# Mutating a minibinder against a GUN4-like protein

A methionine, with its flexible, oily side chain, sits on a helix at the heart of this site. The target is a GUN4-like domain-containing protein from Crocosphaera watsonii, possibly a single domain of it, and the binder is a 94-residue miniprotein.

Target sequence: MAIYNSEDDCIKLRELLMLGKLKEADQKTAQIILKLTNREKQGCLYQEHLVDLPCHQLKIINQIWYEASNGYFGFSVQKKLYQDLGGKHYYDPKIWCAFGEKVGWRKNDNWLSYTDLNFNLWAPQGHLPMLGMQFWGLRGWLTLLINRLNSCQI

Starting binder: MKFIKSIKIGGVENRFYRDEKTGKIAPPEVKYNKKELPPGLSPEQISFIALTVLLMSKPFTKKELRRIKRKLEKEGTPEALARAEAIEQYLALN

Predicted structure:
Amino acid sequence: MAIYNSEDDCIKLRELLMLGKLKEADQKTAQIILKLTNREKQGCLYQEHLVDLPCHQLKIINQIWYEASNGYFGFSVQKKLYQDLGGKHYYDPKIWCAFGEKVGWRKNDNWLSYTDLNFNLWAPQGHLPMLGMQFWGLRGWLTLLINRLNSCQI
Amino acid sequence: MKFIKSIKIGGVENRFYRDEKTGKIAPPEVKYNKKELPPGLSPEQISFIALTVLLMSKPFTKKELRRIKRKLEKEGTPEALARAEAIEQYLALN
Repeated sequence: MAIYNSEDDCIKLRELLMLGKLKEADQKTAQIILKLTNREKQGCLYQEHLVDLPCHQLKIINQIWYEASNGYFGFSVQKKLYQDLGGKHYYDPKIWCAFGEKVGWRKNDNWLSYTDLNFNLWAPQGHLPMLGMQFWGLRGWLTLLINRLNSCQI
Repeated sequence: MKFIKSIKIGGVENRFYRDEKTGKIAPPEVKYNKKELPPGLSPEQISFIALTVLLMSKPFTKKELRRIKRKLEKEGTPEALARAEAIEQYLALN
């Protein structure tokens, strides 16, 4: 059984951020997570994949985004924003919509398409990584991701 | 506030300080001559480019930074050329 080593892909992620290619960096992040979960062919994660995301690699991915953005981006930033909105470990559609507005995924009561997101450093805090709507194979994925971040002490 | 570095891109000098309370890099002190601005870029865009290079260059070797700079020069857009110039400034200081 071969274990995926994410080191080279994380080096590429850092290079994409250095080149200013934030959309490609977001897509690379999705690819890394799909490889970590053996879901690259399927292109999406379900609950069983989210609850078992490897803590070490998830921490590294978060650190890369956090450092590259002067602390504005990263899963840990999204967790804090969600918690500040009163988010719990279960899905609440009102909190989800408020979160979307806070991080800039939702404007004027409409969810933005992936291509309409703001792939630059002046985007709202927590705007990236986003990974694409089709990447998340279930409703309430944010709460599962945040629960995993908590268990990984991120 | 503790001074870190100055990165100059065209006519825009960006002086970076670390906010010791937060550990984050504070917005830079910016000084520019309007006649020397790179075409197609605002001073704000230039400061973001300088900040990105400052934040992201540390994990790369000098050889890797030169390779990235050459990729940016081949791309040739105003943003890419400004980013390439910021890398050159970073290399000259380190």

That methionine is the target's M18. Beside it lie the nonpolar L17 and L19 and the charged R14, E15 and K21. The site continues across a helical stretch of the target that includes E67 and A68, and on to the loop residues N70, Y72, L121 and W122.

Every structure and outcome here was predicted by computer, and none was measured in an assay. A script chose the mutations, all in the binder, and each variant was built on and compared with the incumbent, the best design up to that point.

## Q45K

Q45, in the binder's first helix, rested against the target's W122. Think of Q45K as a predicted downgrade to binding, and it was dropped. Lysine still touched the tryptophan, so the contacts did not explain the loss.

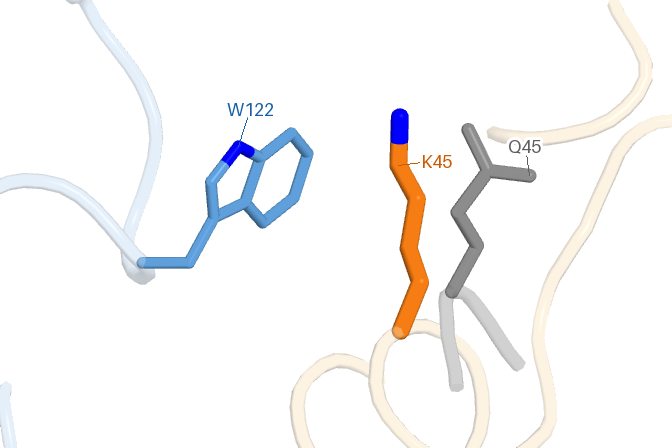
Q45K beside the target's W122, with the old side chain in gray, the new one in orange and target residues in blue. Only one of the repeated predictions is pictured each time, with dashes for its possible hydrogen bonds; the text counts only contacts that most of the models share.

## R83Y

R83, in the binder's third helix, lay against the target's L19. The prediction for R83Y was a binder much looser than the incumbent. The variant could not be placed reliably on the target. A rigid aromatic ring may have been a poor substitute for arginine's long, flexible chain and its hydrogen-bonding tip.

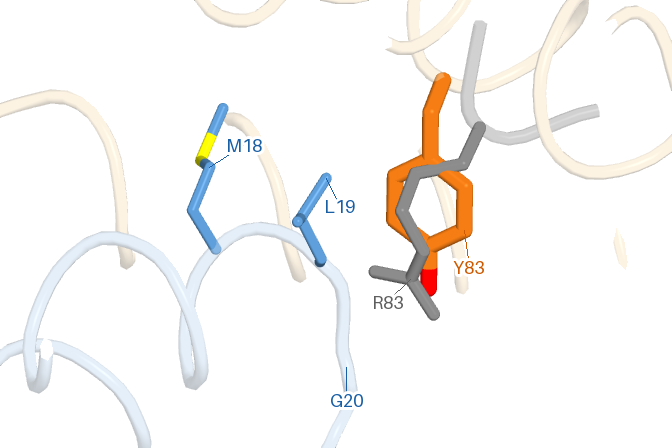
R83Y with the target's M18, L19 and G20.

## L65V, R67Q and R83A

In the second helix, L65 grazed the target's M18 and R67 formed a salt bridge with its E15, while R83 in the third met its L19. Against the target, this variant was predicted to perform far worse than the incumbent. No trustworthy binding arrangement emerged. Removing a charge pair and shortening two other side chains could each have hurt, but their shares could not be separated.

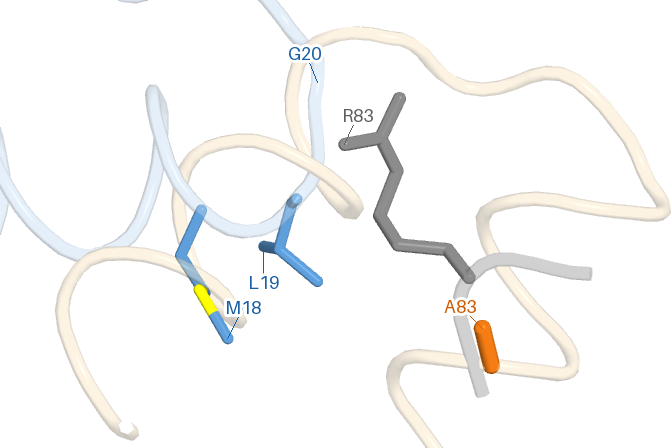
R83A near the target's M18, L19 and G20, with the variant laid onto the earlier design's pose.

## S57A, P59R and A92L

In the first helix, S57 brushed the target's M18 and P59 leaned on its R14. A92, in the third helix, had no lasting contact with the target. Think of this trio as a predicted upgrade to binding, and all three mutations were carried forward.

R59 formed a salt bridge with the target's E67 and kept the contact with its R14, although this brought two positive charges close. A57 still only brushed the target's M18, and L92 made no steady contact. The salt bridge was a plausible source of the gain, but no mutation was tested alone.

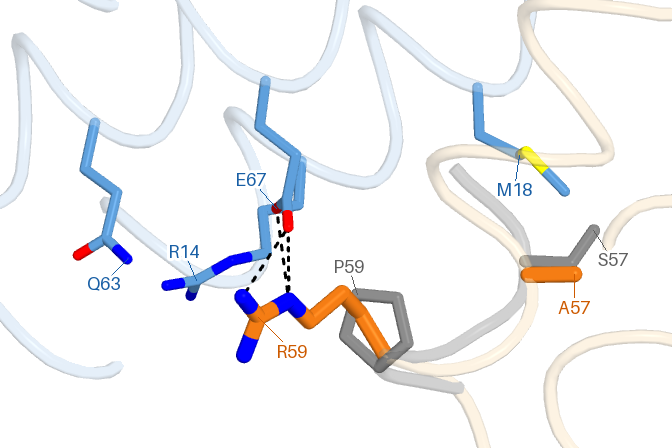
P59R and S57A with the target's R14, M18, Q63 and E67.

## F60L

F60, in the loop after the first helix, covered the target's R14, E15 and M18. F60L came out as a binder expected to be much looser than the incumbent.

Of those partners, leucine kept only M18. The binder's R83 gained a hydrogen bond to that methionine's backbone, and its R59 no longer crowded the target's R14, but neither change made up the loss. The broad ring probably spanned a surface that leucine could not.

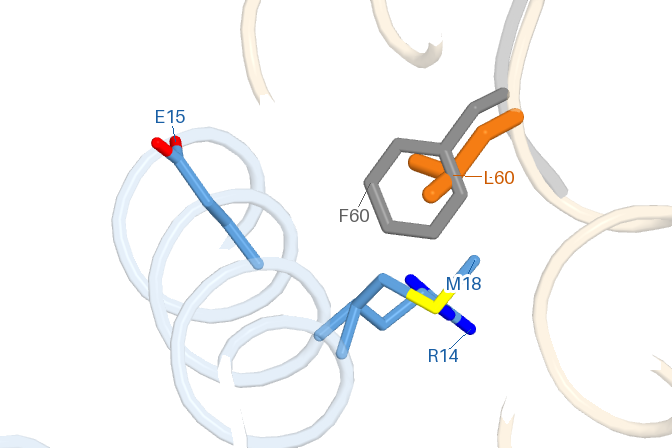
F60L with the target's R14, E15 and M18.

## L51R

L51, in the first helix, sat against the target's N70. Against the target, the L51R variant performed better than the incumbent in the prediction, and it took over.

Arginine itself hardly met N70, but the surrounding contacts shifted. The binder's F48 reached the target's N70 and Y72, and its I49 reached W122. Meanwhile, the binder's I25 and L55 let go of the target's N70, and its M56 left R14. The benefit may have come indirectly, from a reseating of the helix.

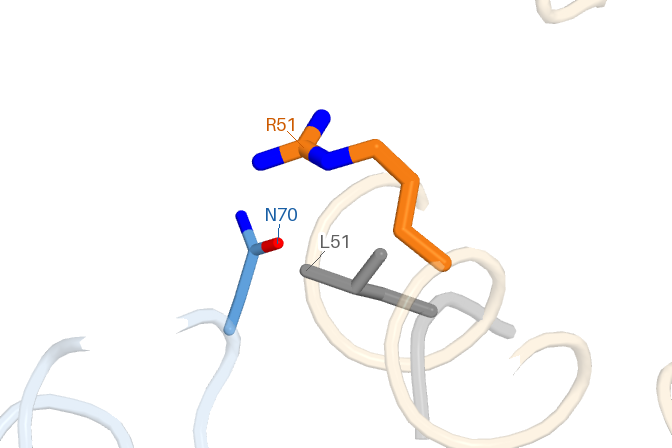
L51R beside the target's N70.

## M56F

M56, also in the first helix, nestled among the target's L17, M18 and A68. Think of M56F as a computed upgrade to binding, which made it the new incumbent.

Phenylalanine kept those partners and added the target's R14 and E67. The binder's T52 traded the target's A68 for L121, and its R59 drew away from R14. The ring probably filled the space between the target's helices more fully, lying against the nonpolar stems of the charged residues there.

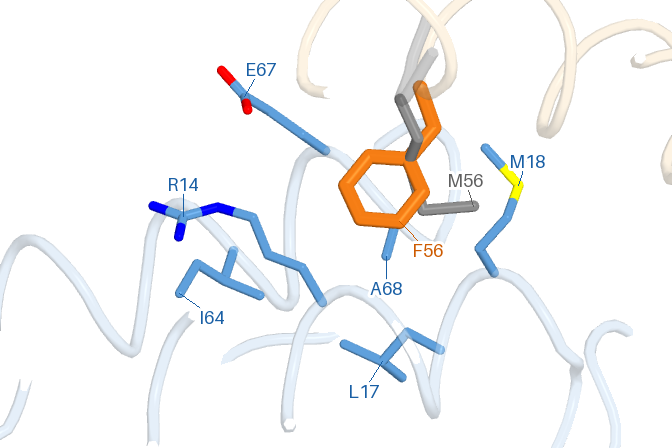
M56F among the target's R14, L17, M18, I64, E67 and A68.

## Q45K revisited

Q45 still lay against the target's W122 when the lysine mutation was tried again. This time the binder was predicted to be on par with the incumbent, which stayed. Lysine again kept the tryptophan contact. Its earlier cost apparently depended on the rest of the design, but it helped in neither setting.

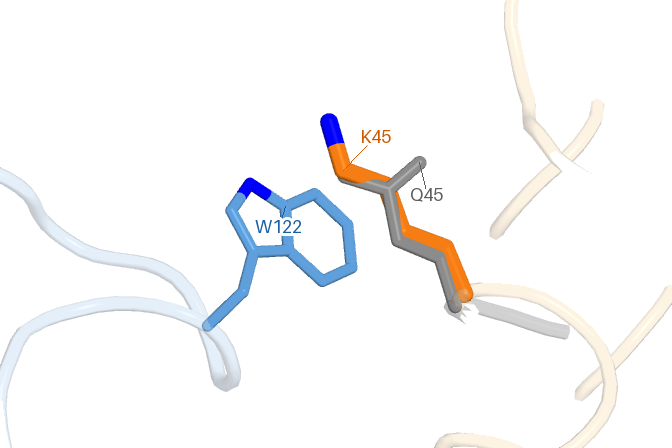
Q45K next to the target's W122.

## R67Y

R67, in the second helix, paired with the target's E15. Against the target, the R67Y variant was predicted to perform far worse than the incumbent. Tyrosine found no steady partner, and the binder's T52 lost touch with the target's N70. An uncharged ring cannot form a salt bridge, which probably accounted for much of the drop.

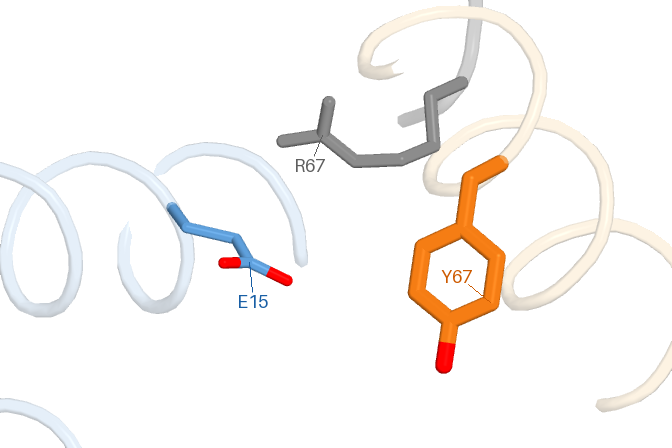
R67Y near the target's E15.

## R51A, I68Y and E75R

R51 skimmed the target's N70. In the second helix, I68 pressed against the target's E15, M18 and L19, and E75 formed a salt bridge with its K21. Think of this combination as a large predicted downgrade to binding.

The variant's position on the target was uncertain. Tyrosine may have been too bulky at 68, and arginine at 75 could have repelled the target's lysine, but no single mutation could be blamed.

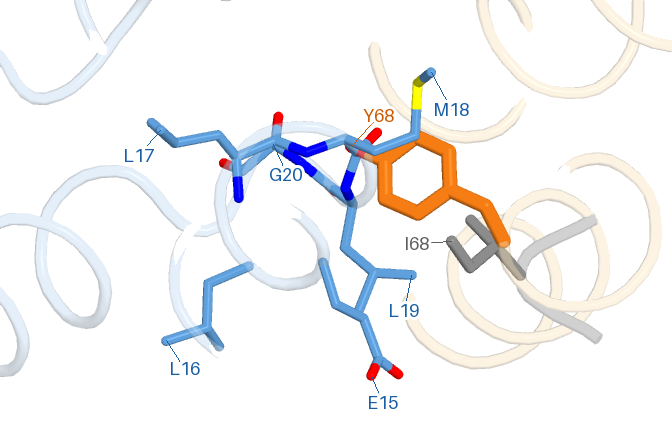
I68Y with the target's E15, L16, L17, M18, L19 and G20, with the variant laid onto the earlier design's pose.

## I68V

This mutation trimmed one carbon from I68, which touched the target's E15, M18 and L19. The result was a binder modelled as about as tight as the incumbent, and it was not adopted. Valine lost the target's E15 but held M18 and L19, suggesting that the nonpolar contacts were the ones that mattered at this position.

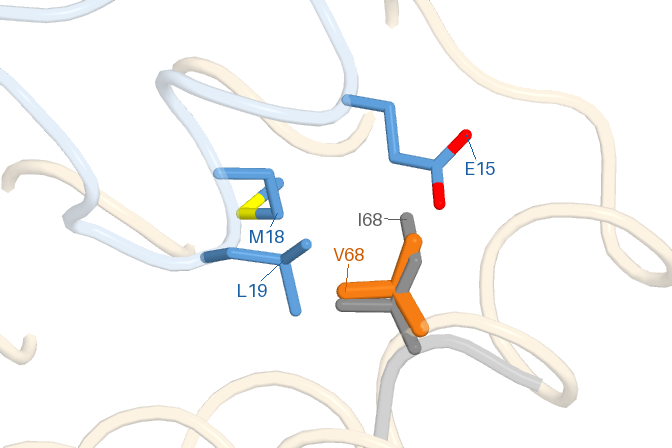
I68V with the target's E15, M18 and L19.

## F48R

F48, in the first helix, lay across the target's N70, Y72 and L121. Against the target, the F48R variant was expected to perform on par with the incumbent, so phenylalanine stayed.

Arginine rested against the target's Y72 and W122 and hydrogen-bonded to the backbone of its L121. Both position 48 and the binder's T52 lost the target's N70. Arginine's flat, charged tip suits aromatic neighbours, so the new interactions may have balanced those given up.

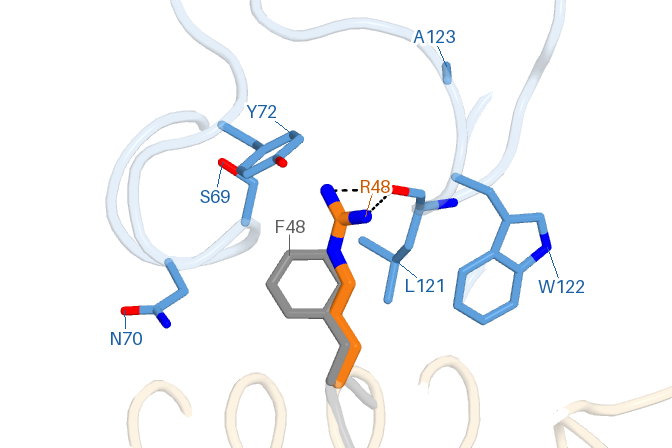
F48R among the target's S69, N70, Y72, L121, W122 and A123.

## L72R

L72, in the second helix, made a leucine-to-leucine contact with the target's L19. Think of L72R as a large downgrade to predicted binding. No dependable complex was obtained. The mutation probably put a charge where a nonpolar cover was needed, and the target's nearby K21 may have added repulsion.

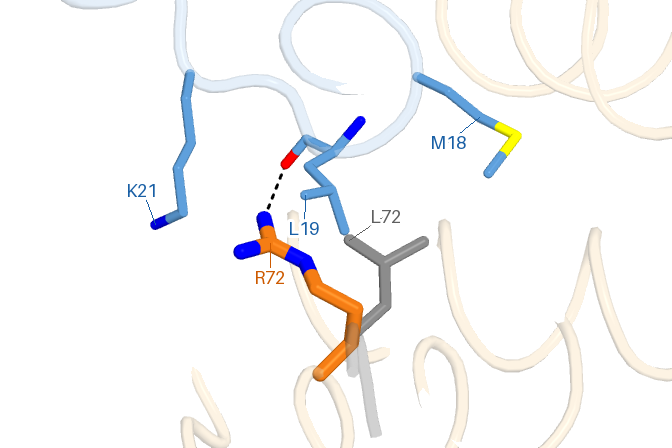
L72R with the target's M18, L19 and K21.

## R51F, F60L and R67K

R51 had only a glancing contact with the target's N70, F60 covered its R14 and M18, and R67 paired with its E15. The forecast was a binder much looser than the incumbent.

The variant could not be docked with any certainty. F60L had been very costly alone in an earlier design and may have been enough here. The outcome therefore said little about phenylalanine at 51, or about whether lysine could stand in for arginine at 67.

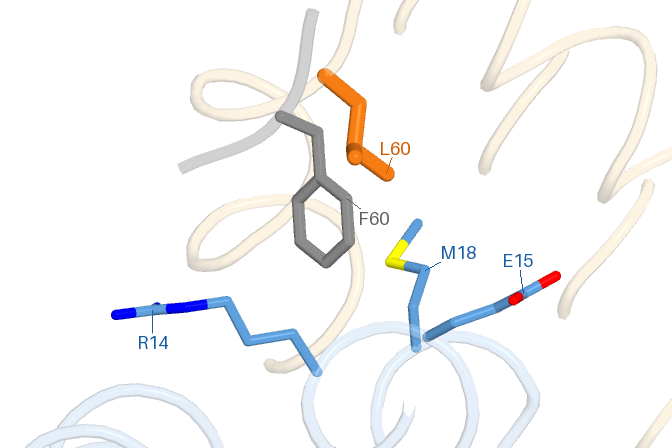
F60L beside the target's R14, E15 and M18.

## R83N

By now R83 donated hydrogen bonds to the backbone of the target's L17 and M18 and lay along its L19 and G20. Against the target, the R83N variant was predicted to perform far worse than the incumbent, and its placement was unreliable.

Backbone carbonyls at the end of a helix are good partners for a positive hydrogen-bond donor. Asparagine, like the earlier tyrosine and alanine, lacks arginine's combination of charge and flexible reach, a likely common thread in these losses.

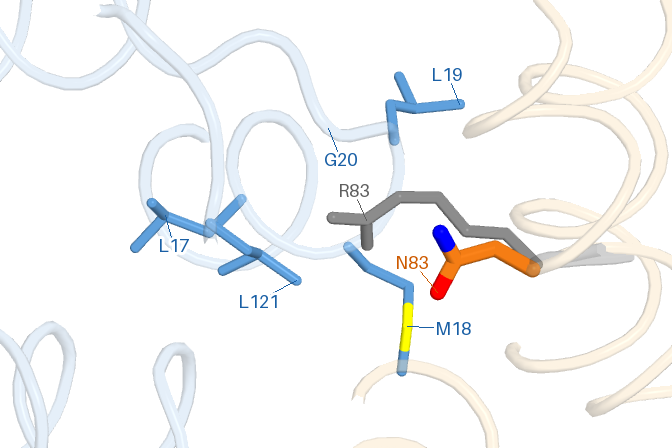
R83N near the target's L17, M18, L19, G20 and L121, with the variant laid onto the earlier design's pose.

## F56L

F56 touched the target's R14, L17, M18, E67 and A68. Think of F56L as a modelled downgrade to binding.

Leucine kept only the target's L17, M18 and A68, just as methionine had. The binder's R59 returned to the like-charged target residue R14, and its F60 regained the target's E15. Both non-aromatic residues thus fell short of phenylalanine, supporting the idea that the ring's wider coverage helped.

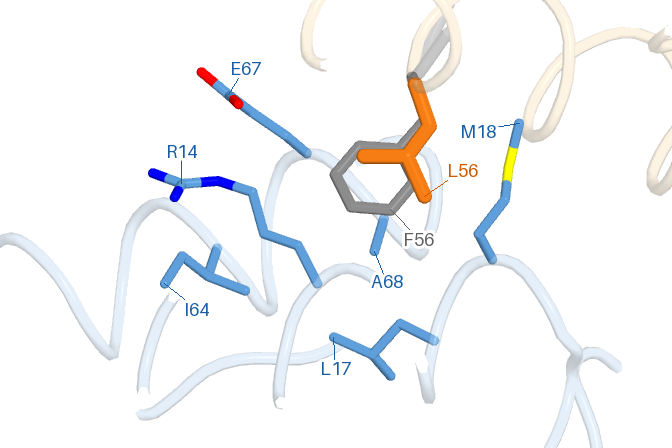
F56L among the target's R14, L17, M18, I64, E67 and A68.

## A57E

A57, in the first helix, just reached the target's M18. A57E gave a binder predicted to be much looser than the incumbent.

Glutamate also made only slight contact, but the interface shifted. The binder's L41 lost the target's W122, and its T52 lost S69 and N70. The binder's R51 settled against the target's N70, its F60 met E15, and its R59 neared R14. A larger, charged side chain may have fitted poorly beside the nonpolar patch and nudged the helix, though its own contacts did not show this.

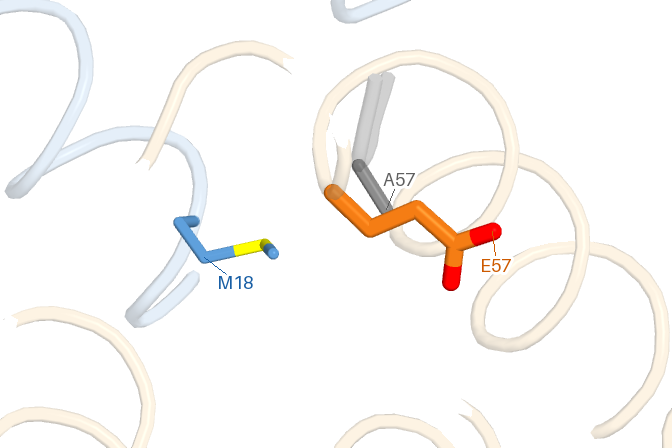
A57E beside the target's M18.

## The final design

The best design overall was the M56F variant, which carried L51R, M56F, S57A, P59R and A92L relative to the start. Its interface was modelled with confidence, and it was predicted to bind far better than the starting binder.

Final binder: MKFIKSIKIGGVENRFYRDEKTGKIAPPEVKYNKKELPPGLSPEQISFIARTVLLFAKRFTKKELRRIKRKLEKEGTPEALARAEAIEQYLLLN

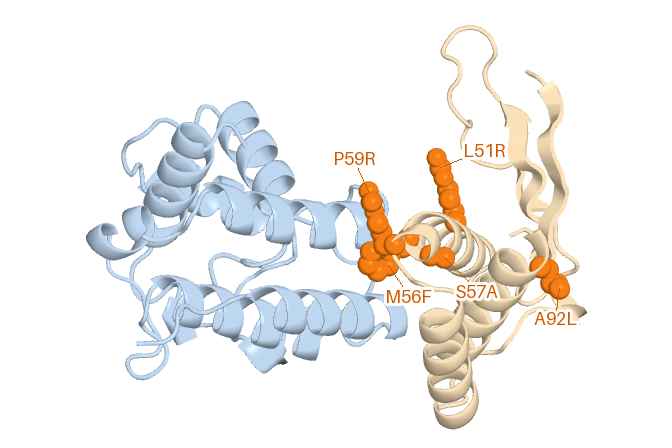
The whole final complex, with the target in pale blue, the binder in pale orange and side chains that differ from the start as orange spheres.

## What this target wants from a binder

The predictions favored a close nonpolar cover over the target's L17, M18 and L19. On the binder, that meant phenylalanines at 56 and 60, isoleucine or valine at 68 and leucine at 72, supported by the untested V53 and I87.

Around that core, they favored arginine at binder position 83 to meet the target's backbone, and at 67 to pair with the target's E15. Salt bridges from the binder's R59, K71 and E75 to the target's E67, E15 and K21, respectively, completed the rim, though none was tested in isolation. Toward the target's Y72 and W122, binder position 48 accepted phenylalanine or arginine, and arginine beat leucine at 51, perhaps indirectly.

The changes to avoid, by these predictions, were shrinking either ring at 56 or 60, replacing the arginines at 67 or 83 with uncharged residues, and putting glutamate at 57 or arginine at 72, beside the target's nonpolar patch.